# Nanobody mutants against an AraC effector-binding domain-containing protein

The target was an AraC effector-binding domain-containing protein from unclassified Spirochaetota.

Target sequence, possibly a single domain: MEYRLERGRSFVLVGMNFFGNPFQAAGAWDEDNEIGSLWKRLMAYLAEFPGAVEASPPGDPAWFEAHVMHPASAATGNYEVFIGAETRAPLEAPPAFVVKSLPARDYAVVSVEGADMAPGWEERLAADAVGRYGRALDRRWGLQRYDSRFTGLGDPGSTLEIWSPLAPGTEDGTAR

Starting nanobody, numbered sequentially rather than by an antibody scheme: EVQLVESGGGLVQAGGSLRLSCVASGITIRAHLMAWYRQPPGNERDWVATILLRFTLYADSVKGRFTVSRDNAKNTLYLQMNSLEPEDTATYYCWDNYYKIWGQGTLVTVSS

Co-folded model of the target and the binder:
């Protein structure tokens, strides 16, 4: 897997979210999880209201899936999933949409195929960030970025990017 | 010059099939949310199908009969229409959500 470092990147995203455990199944596992349903909810809204949302990525059009930890996430298994795109017009978001602002961070960025997202891949990325950059992840969120290289999870050569925020610099950062 | 150009419409018997194409020029449609709409004669434009990443979504009236797909190498969106019915008669439009543009439309006429 090829890694790169993106420095000082912030995001203003417009999209939809839910809070919960996307893989919880009562009585039986369901192959359509809450994340897939979230993407379809976005698609259905835009089908009814074409052009209702200004989603203008700077430079390269892409879609993001953010996983955002909340204070109780470790204890409950519940977290926020957000999907959306970058916007230059956050105040024009319709009421059904939310604006997600992510603070500036350095990111360890890796391109992966769907098969590389086997169980334990998150911990593998955390270890790689320490090994490559000497820095822990900021575990409060992670991003999946889907651009023109993504054609489908099962498609040969189809890739997405995992954007893992690095904790702020370690020099005297705790001395404050 | 940014354009979407639909083609593949025509006259077809009920039960028949057509494949519509929407070729993008002056833009790249990869990773865009794209959709097909149709406007029956004398009626409003109705949503047909949407594609985004790995996901597709269909209007109830076309589920199981129509398939939307995208070929990024050819910069083309497709609509495969099977088991056509007279109620499918409409002008079909391609939509790109990122650029907020429509194609010119292609007429599909399904005869009894």

All structures and binding outcomes here were predicted, not measured.

## The CDR2 tip

The first mutant combined R54->Q and F55->Y. Binder R54 had touched target L153, while F55 lay against target G36, W39, K40 and M43. Introducing the pair improved predicted binding, and this design became the reference. Q54 now met target F150, and Y55 reached target E31. Keeping an aromatic ring on the helix while adding a polar hydroxyl may have helped, though neither mutation was tested alone.

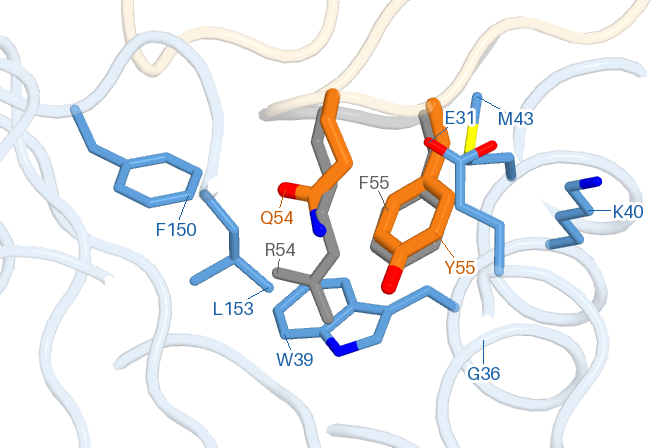
R54->Q and F55->Y near target E31, W39 and F150, with old side chains gray, new ones orange and target residues blue. Each close-up shows one of several predicted models, with close polar atoms joined by dashes; a bond that most other predictions lack is treated as absent in the text.

## CDR3 and CDR1

Next came Y98->S and Y99->L. Binder Y98 had contacted target A55, S56 and P61 and hydrogen-bonded to that loop's backbone; Y99 had no steady partner. The modelled interface was better than the reference's, so both mutations were carried forward. S98 and L99 both met target P58, and binder N97 gained a hydrogen bond to the target V53 backbone. Smaller side chains perhaps let CDR3 settle more closely.

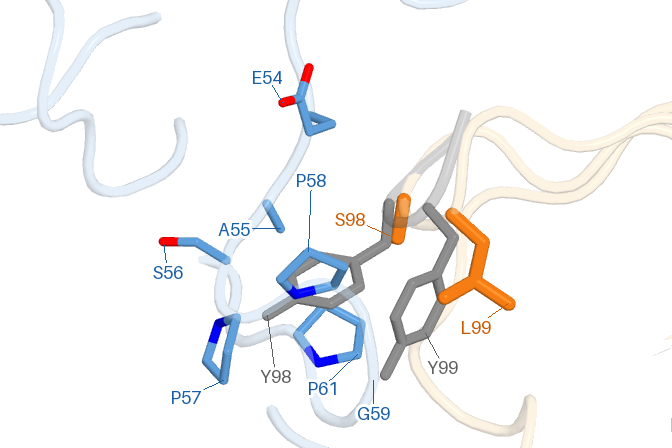
Y98->S and Y99->L beside target A55, P58 and P61.

W95->G and S98->G removed side chains that had rested on target P50 and on target P58 and P61, respectively. This was likely detrimental to binding, and the reference stood. G95 had no lasting contact, G98 only grazed the target, and binder Y37 also left P50. Lost packing and a more flexible loop were both plausible causes.

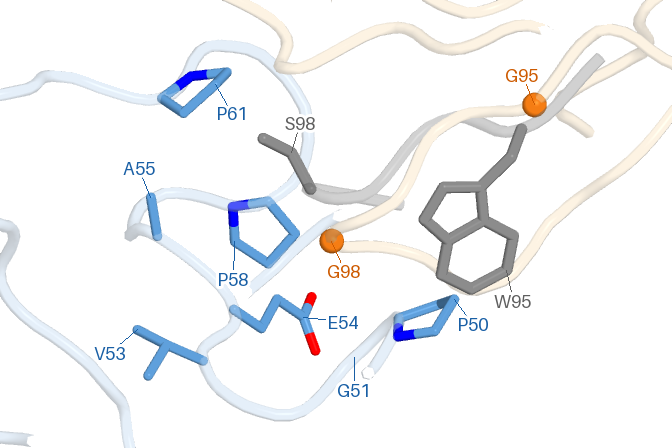
W95->G and S98->G near target P50, P58 and P61.

In CDR1, I27->Q was paired with A31->W. Binder I27 had touched target G59, while A31 sat against target D147 and hydrogen-bonded through its backbone to target W63. With both in the sequence, predicted affinity was far lower, and they were dropped. W31 reached target P61 and S148, but the W63 bond disappeared and binder H32 left P61. The bulky indole may have displaced the loop.

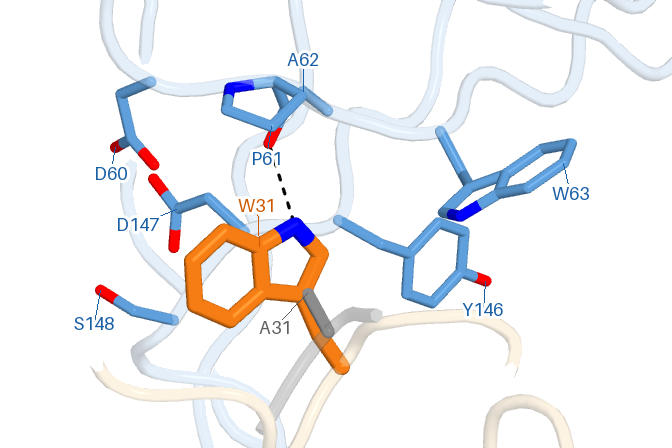
A31->W among target P61, W63, D147 and S148.

Another mutant carried N97->R and L99->Y. Binder N97 had hydrogen-bonded to the backbones of target G51 and V53, and L99 had touched target P58. Incorporating the pair sharply reduced computed affinity, so it was set aside. R97 kept the V53 bond and met target L46 but lost G51, while Y99 added target G59. Binder Y37 and W47 lost packing, suggesting that the long arginine disturbed the adjacent framework.

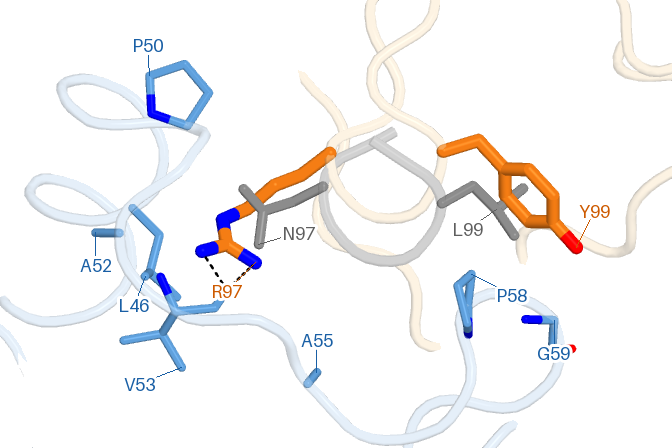
N97->R and L99->Y near target L46, V53 and P58.

## The hydrophobic centre and its flanks

L53->S and L57->E replaced two binder leucines. L53 had nestled among target W39, Y146 and F150, and L57 against target K40, M43 and A44. The result was a steep decline in predicted binding, and the reference was retained. The complex could not be modelled reliably, so new contacts were unknown. Polar replacements probably covered these largely nonpolar surfaces poorly.

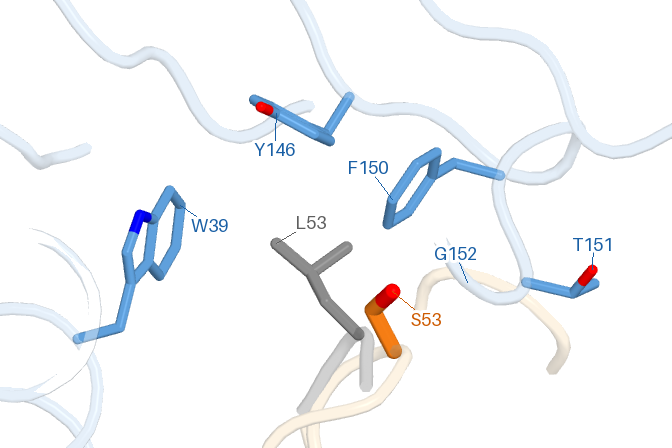
L53->S with target W39, Y146 and F150.

L33->I was tried with K100->W. Binder L33 had touched target L46 and W63; K100 had lain against target G51 and formed a salt bridge with target E54. The computed interface was far worse than the reference's, and neither mutation was kept. I33 retained only W63, possibly because isoleucine branches nearer the backbone. W100 still met G51 and E54 but had no charge for the salt bridge.

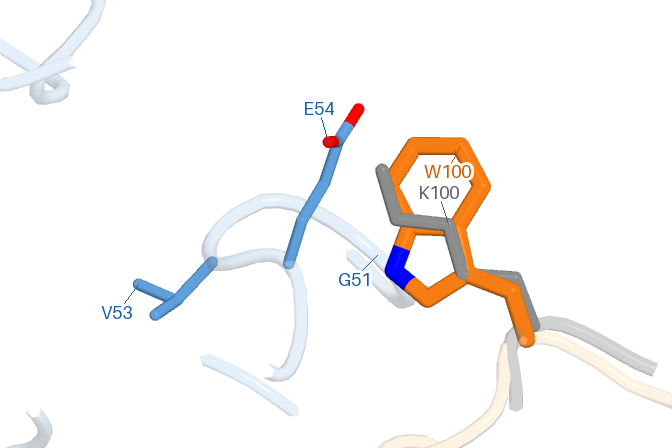
K100->W beside target G51, V53 and E54.

L53->D and W95->A altered the binder's contacts with the target's aromatic cluster and with target P50, respectively. They were predicted to be strongly detrimental and were discarded. No dependable binding arrangement emerged. Burying a carboxylate among aromatic rings is usually costly, and alanine probably could not cover the proline as tryptophan had.

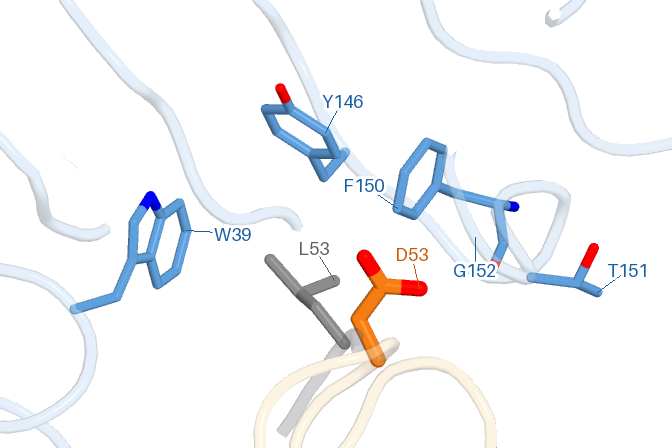
L53->D with target W39, Y146 and F150.

A triple mutant joined A31->P, L33->I and L53->S, at positions that had touched target D147 and W63, L46 and W63, and the aromatic cluster, respectively. Once these were in place, expected affinity was much lower, and the reference stayed. P31, which has no backbone NH, lost the W63 hydrogen bond. I33 again missed L46, and S53 kept only target F150. Any of these losses could have contributed.

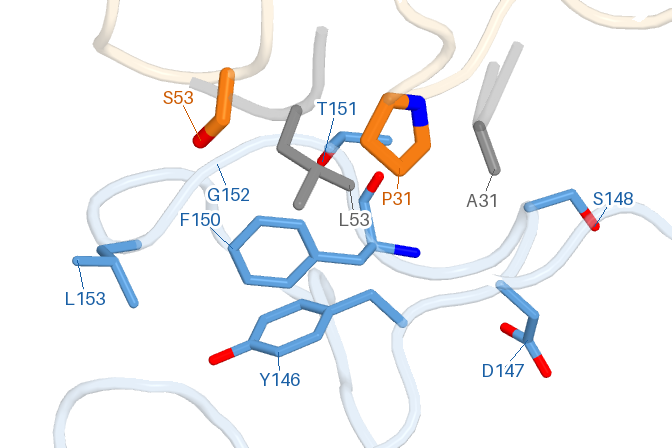
A31->P and L53->S near target Y146, D147, S148 and F150.

## Contacts with the target backbone

T56->E came with N97->F. Binder T56 had only brushed target K40 and M43, whereas N97 held the target G51 and V53 backbones. Incorporating both greatly reduced predicted affinity, and neither was adopted. E56 remained peripheral. F97 lay against target L46, A47 and P50, while binder Y37 lost P50. The added hydrophobic contact apparently did not make up for the missing hydrogen bonds.

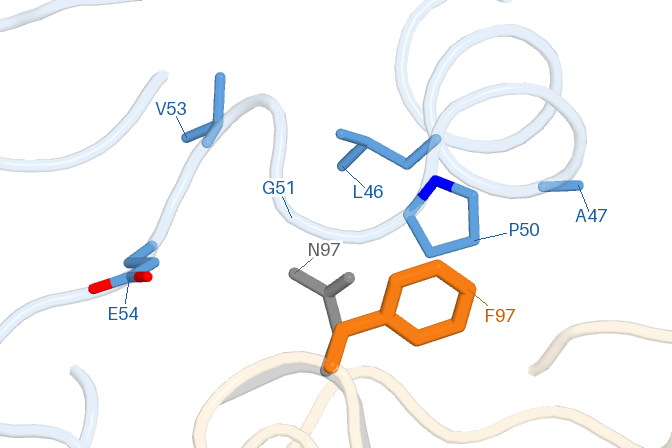
N97->F among target L46, P50, G51 and V53.

N97->D and L99->F revisited those hydrogen bonds and the leucine on target P58. Introducing them gave essentially no shift in predicted binding, so the reference remained. D97 kept the bond to target G51, and F99 covered target P58 and G59. Binder K100 picked up the target V53 backbone but lost its salt bridge. Aspartate's similarity to asparagine in size may explain the tolerance, or gains and losses may have cancelled.

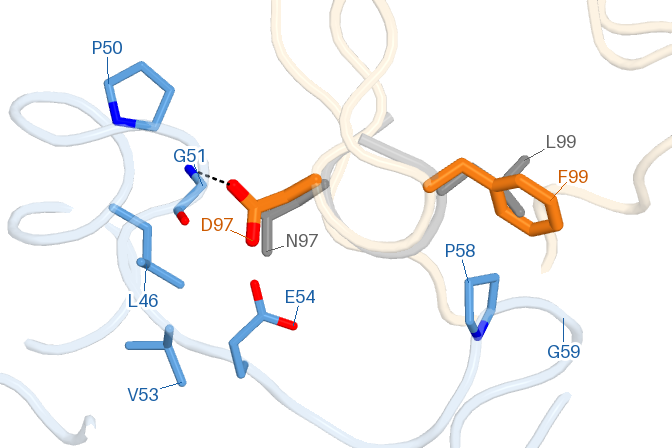
N97->D and L99->F near target G51, V53, P58 and G59.

R30->S was combined with L99->Y. Binder R30 had leaned on target S148 and hydrogen-bonded to its backbone, and L99 had met target P58. The modelled interface roughly equalled that of the reference, which was kept. S30 preserved the hydrogen bond, and Y99 added one to the target G59 backbone. Arginine seemed dispensable here, and the tolerance of Y99 pointed to R97 as the likelier cause of the earlier decline.

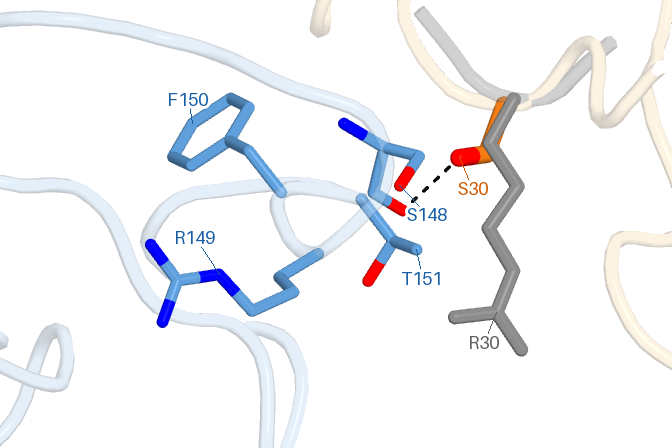
R30->S beside target S148, R149 and F150.

## CDR2 together with CDR3

Y55->Q, S98->L and K100->R were made together. Binder Y55 had spanned target E31, G36, W39, K40 and M43; S98 had touched target P58 and P61; K100 had paired with target E54. The set was likely detrimental to binding and was not retained. Q55 kept only M43, L98 met target A55 and P61, and R100 bonded to the target G51 backbone without the salt bridge. Losing the ring or the ion pair may have mattered.

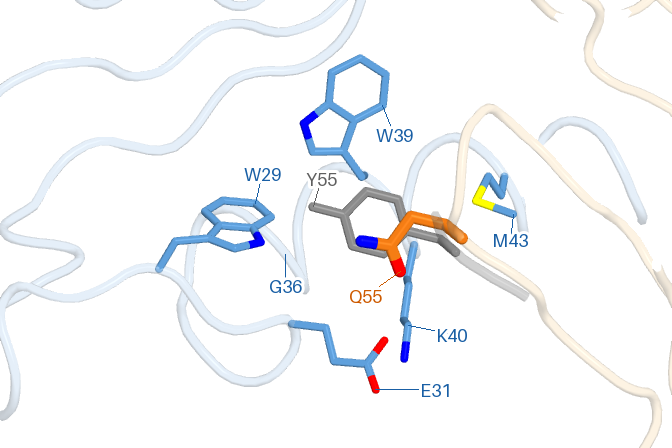
Y55->Q against target E31, W39, K40 and M43.

The next mutant had L52->V, S98->G and K100->P. Binder L52 had contacted target W39, M43 and W63, S98 the target prolines, and K100 target G51 and E54. With all three present, computed affinity was far lower, and the reference held. V52 kept the same partners, but G98 and P100 made only glancing contact. That implicated CDR3, although looser packing by valine could not be excluded.

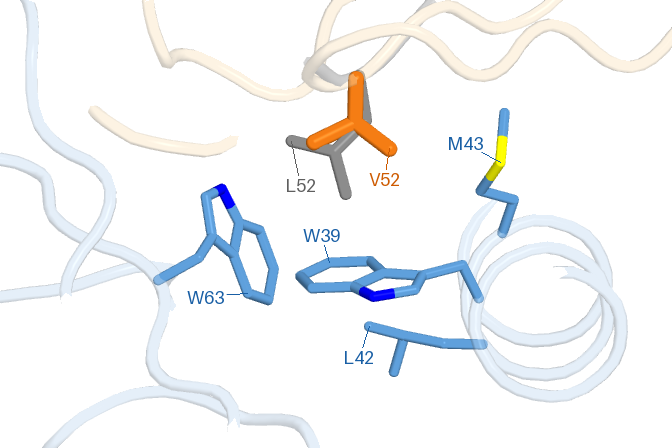
L52->V among target W39, L42, M43 and W63.

Q54->V and W95->V changed residues that had touched target F150 and P50, respectively. Incorporating them markedly reduced predicted affinity, and both were dropped. V54 still met F150, but V95 made no stable contact and binder Y37 again left P50. As with glycine, a small residue at position 95 seemed unable to support this patch.

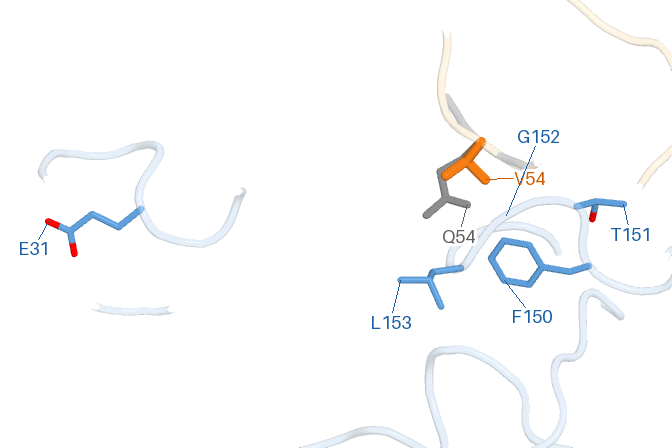
Q54->V near target F150, G152 and L153.

## The CDR1 and CDR3 edges

T28->N and R30->Q were joined by L99->F. Binder T28 had skimmed target G59, R30 had engaged target S148, and L99 had touched target P58. Introducing the three improved predicted binding, making this the reference. N28 only brushed S148, whereas Q30 contacted target S148 and T151 and hydrogen-bonded to the target F150 backbone. F99 covered P58 and G59, and binder H32 gained a bond to the P58 backbone. These additions plausibly helped, but no mutation was isolated.

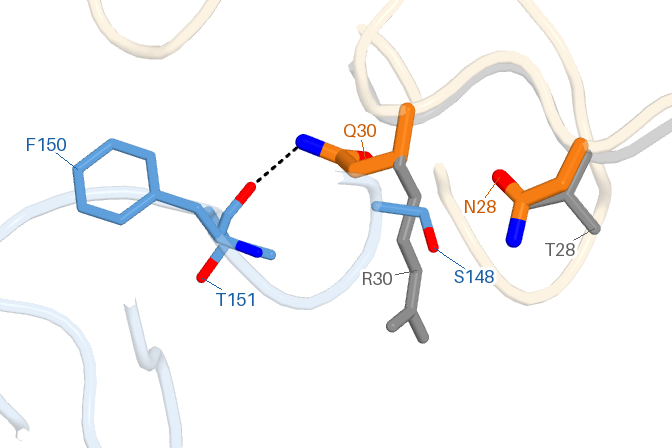
T28->N and R30->Q beside target S148, F150 and T151.

## The whole interface

The best design carried T28->N, R30->Q, R54->Q, F55->Y, Y98->S and Y99->F. It was predicted to bind far better than the start, with a confidently modelled interface.

Final sequence: EVQLVESGGGLVQAGGSLRLSCVASGINIQAHLMAWYRQPPGNERDWVATILLQYTLYADSVKGRFTVSRDNAKNTLYLQMNSLEPEDTATYYCWDNSFKIWGQGTLVTVSS

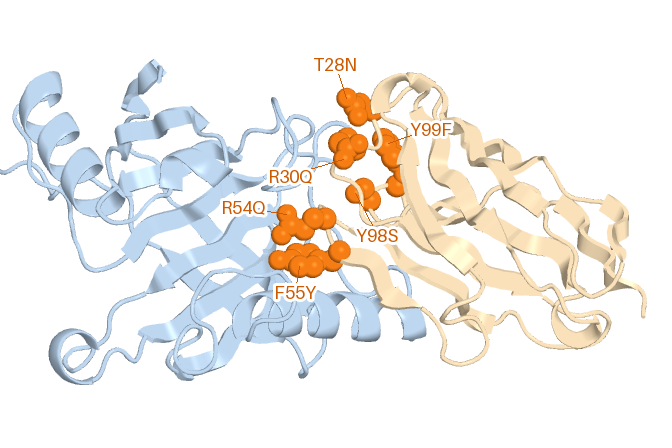
The final complex, with the target pale blue, the binder pale orange and side chains that differ from the start as orange spheres.

The predictions favored a hydrophobic CDR2: binder L52 and L57 along the target helix bearing W39 and M43, an aromatic residue at 55, and L53 against target W39, Y146 and F150. They also favored binder L33 on target L46, and binder W95 with Y37 over target P50.

Around this core, the preferred binder residues were a small A31 with its backbone free to bond to target W63, a short polar residue at 97 for the target G51 to V53 backbone, and K100 near target E54. Positions 30 and 99 tolerated variety, with glutamine and phenylalanine in the best combination, alongside Q54 and S98.

Because mutations always came in groups, these preferences remain inferences. The predictions disfavored designs with serine or aspartate at binder position 53, small residues at 95, bulk at 31 or 97, isoleucine at 33, glycine at 98, or proline at 31 or 100.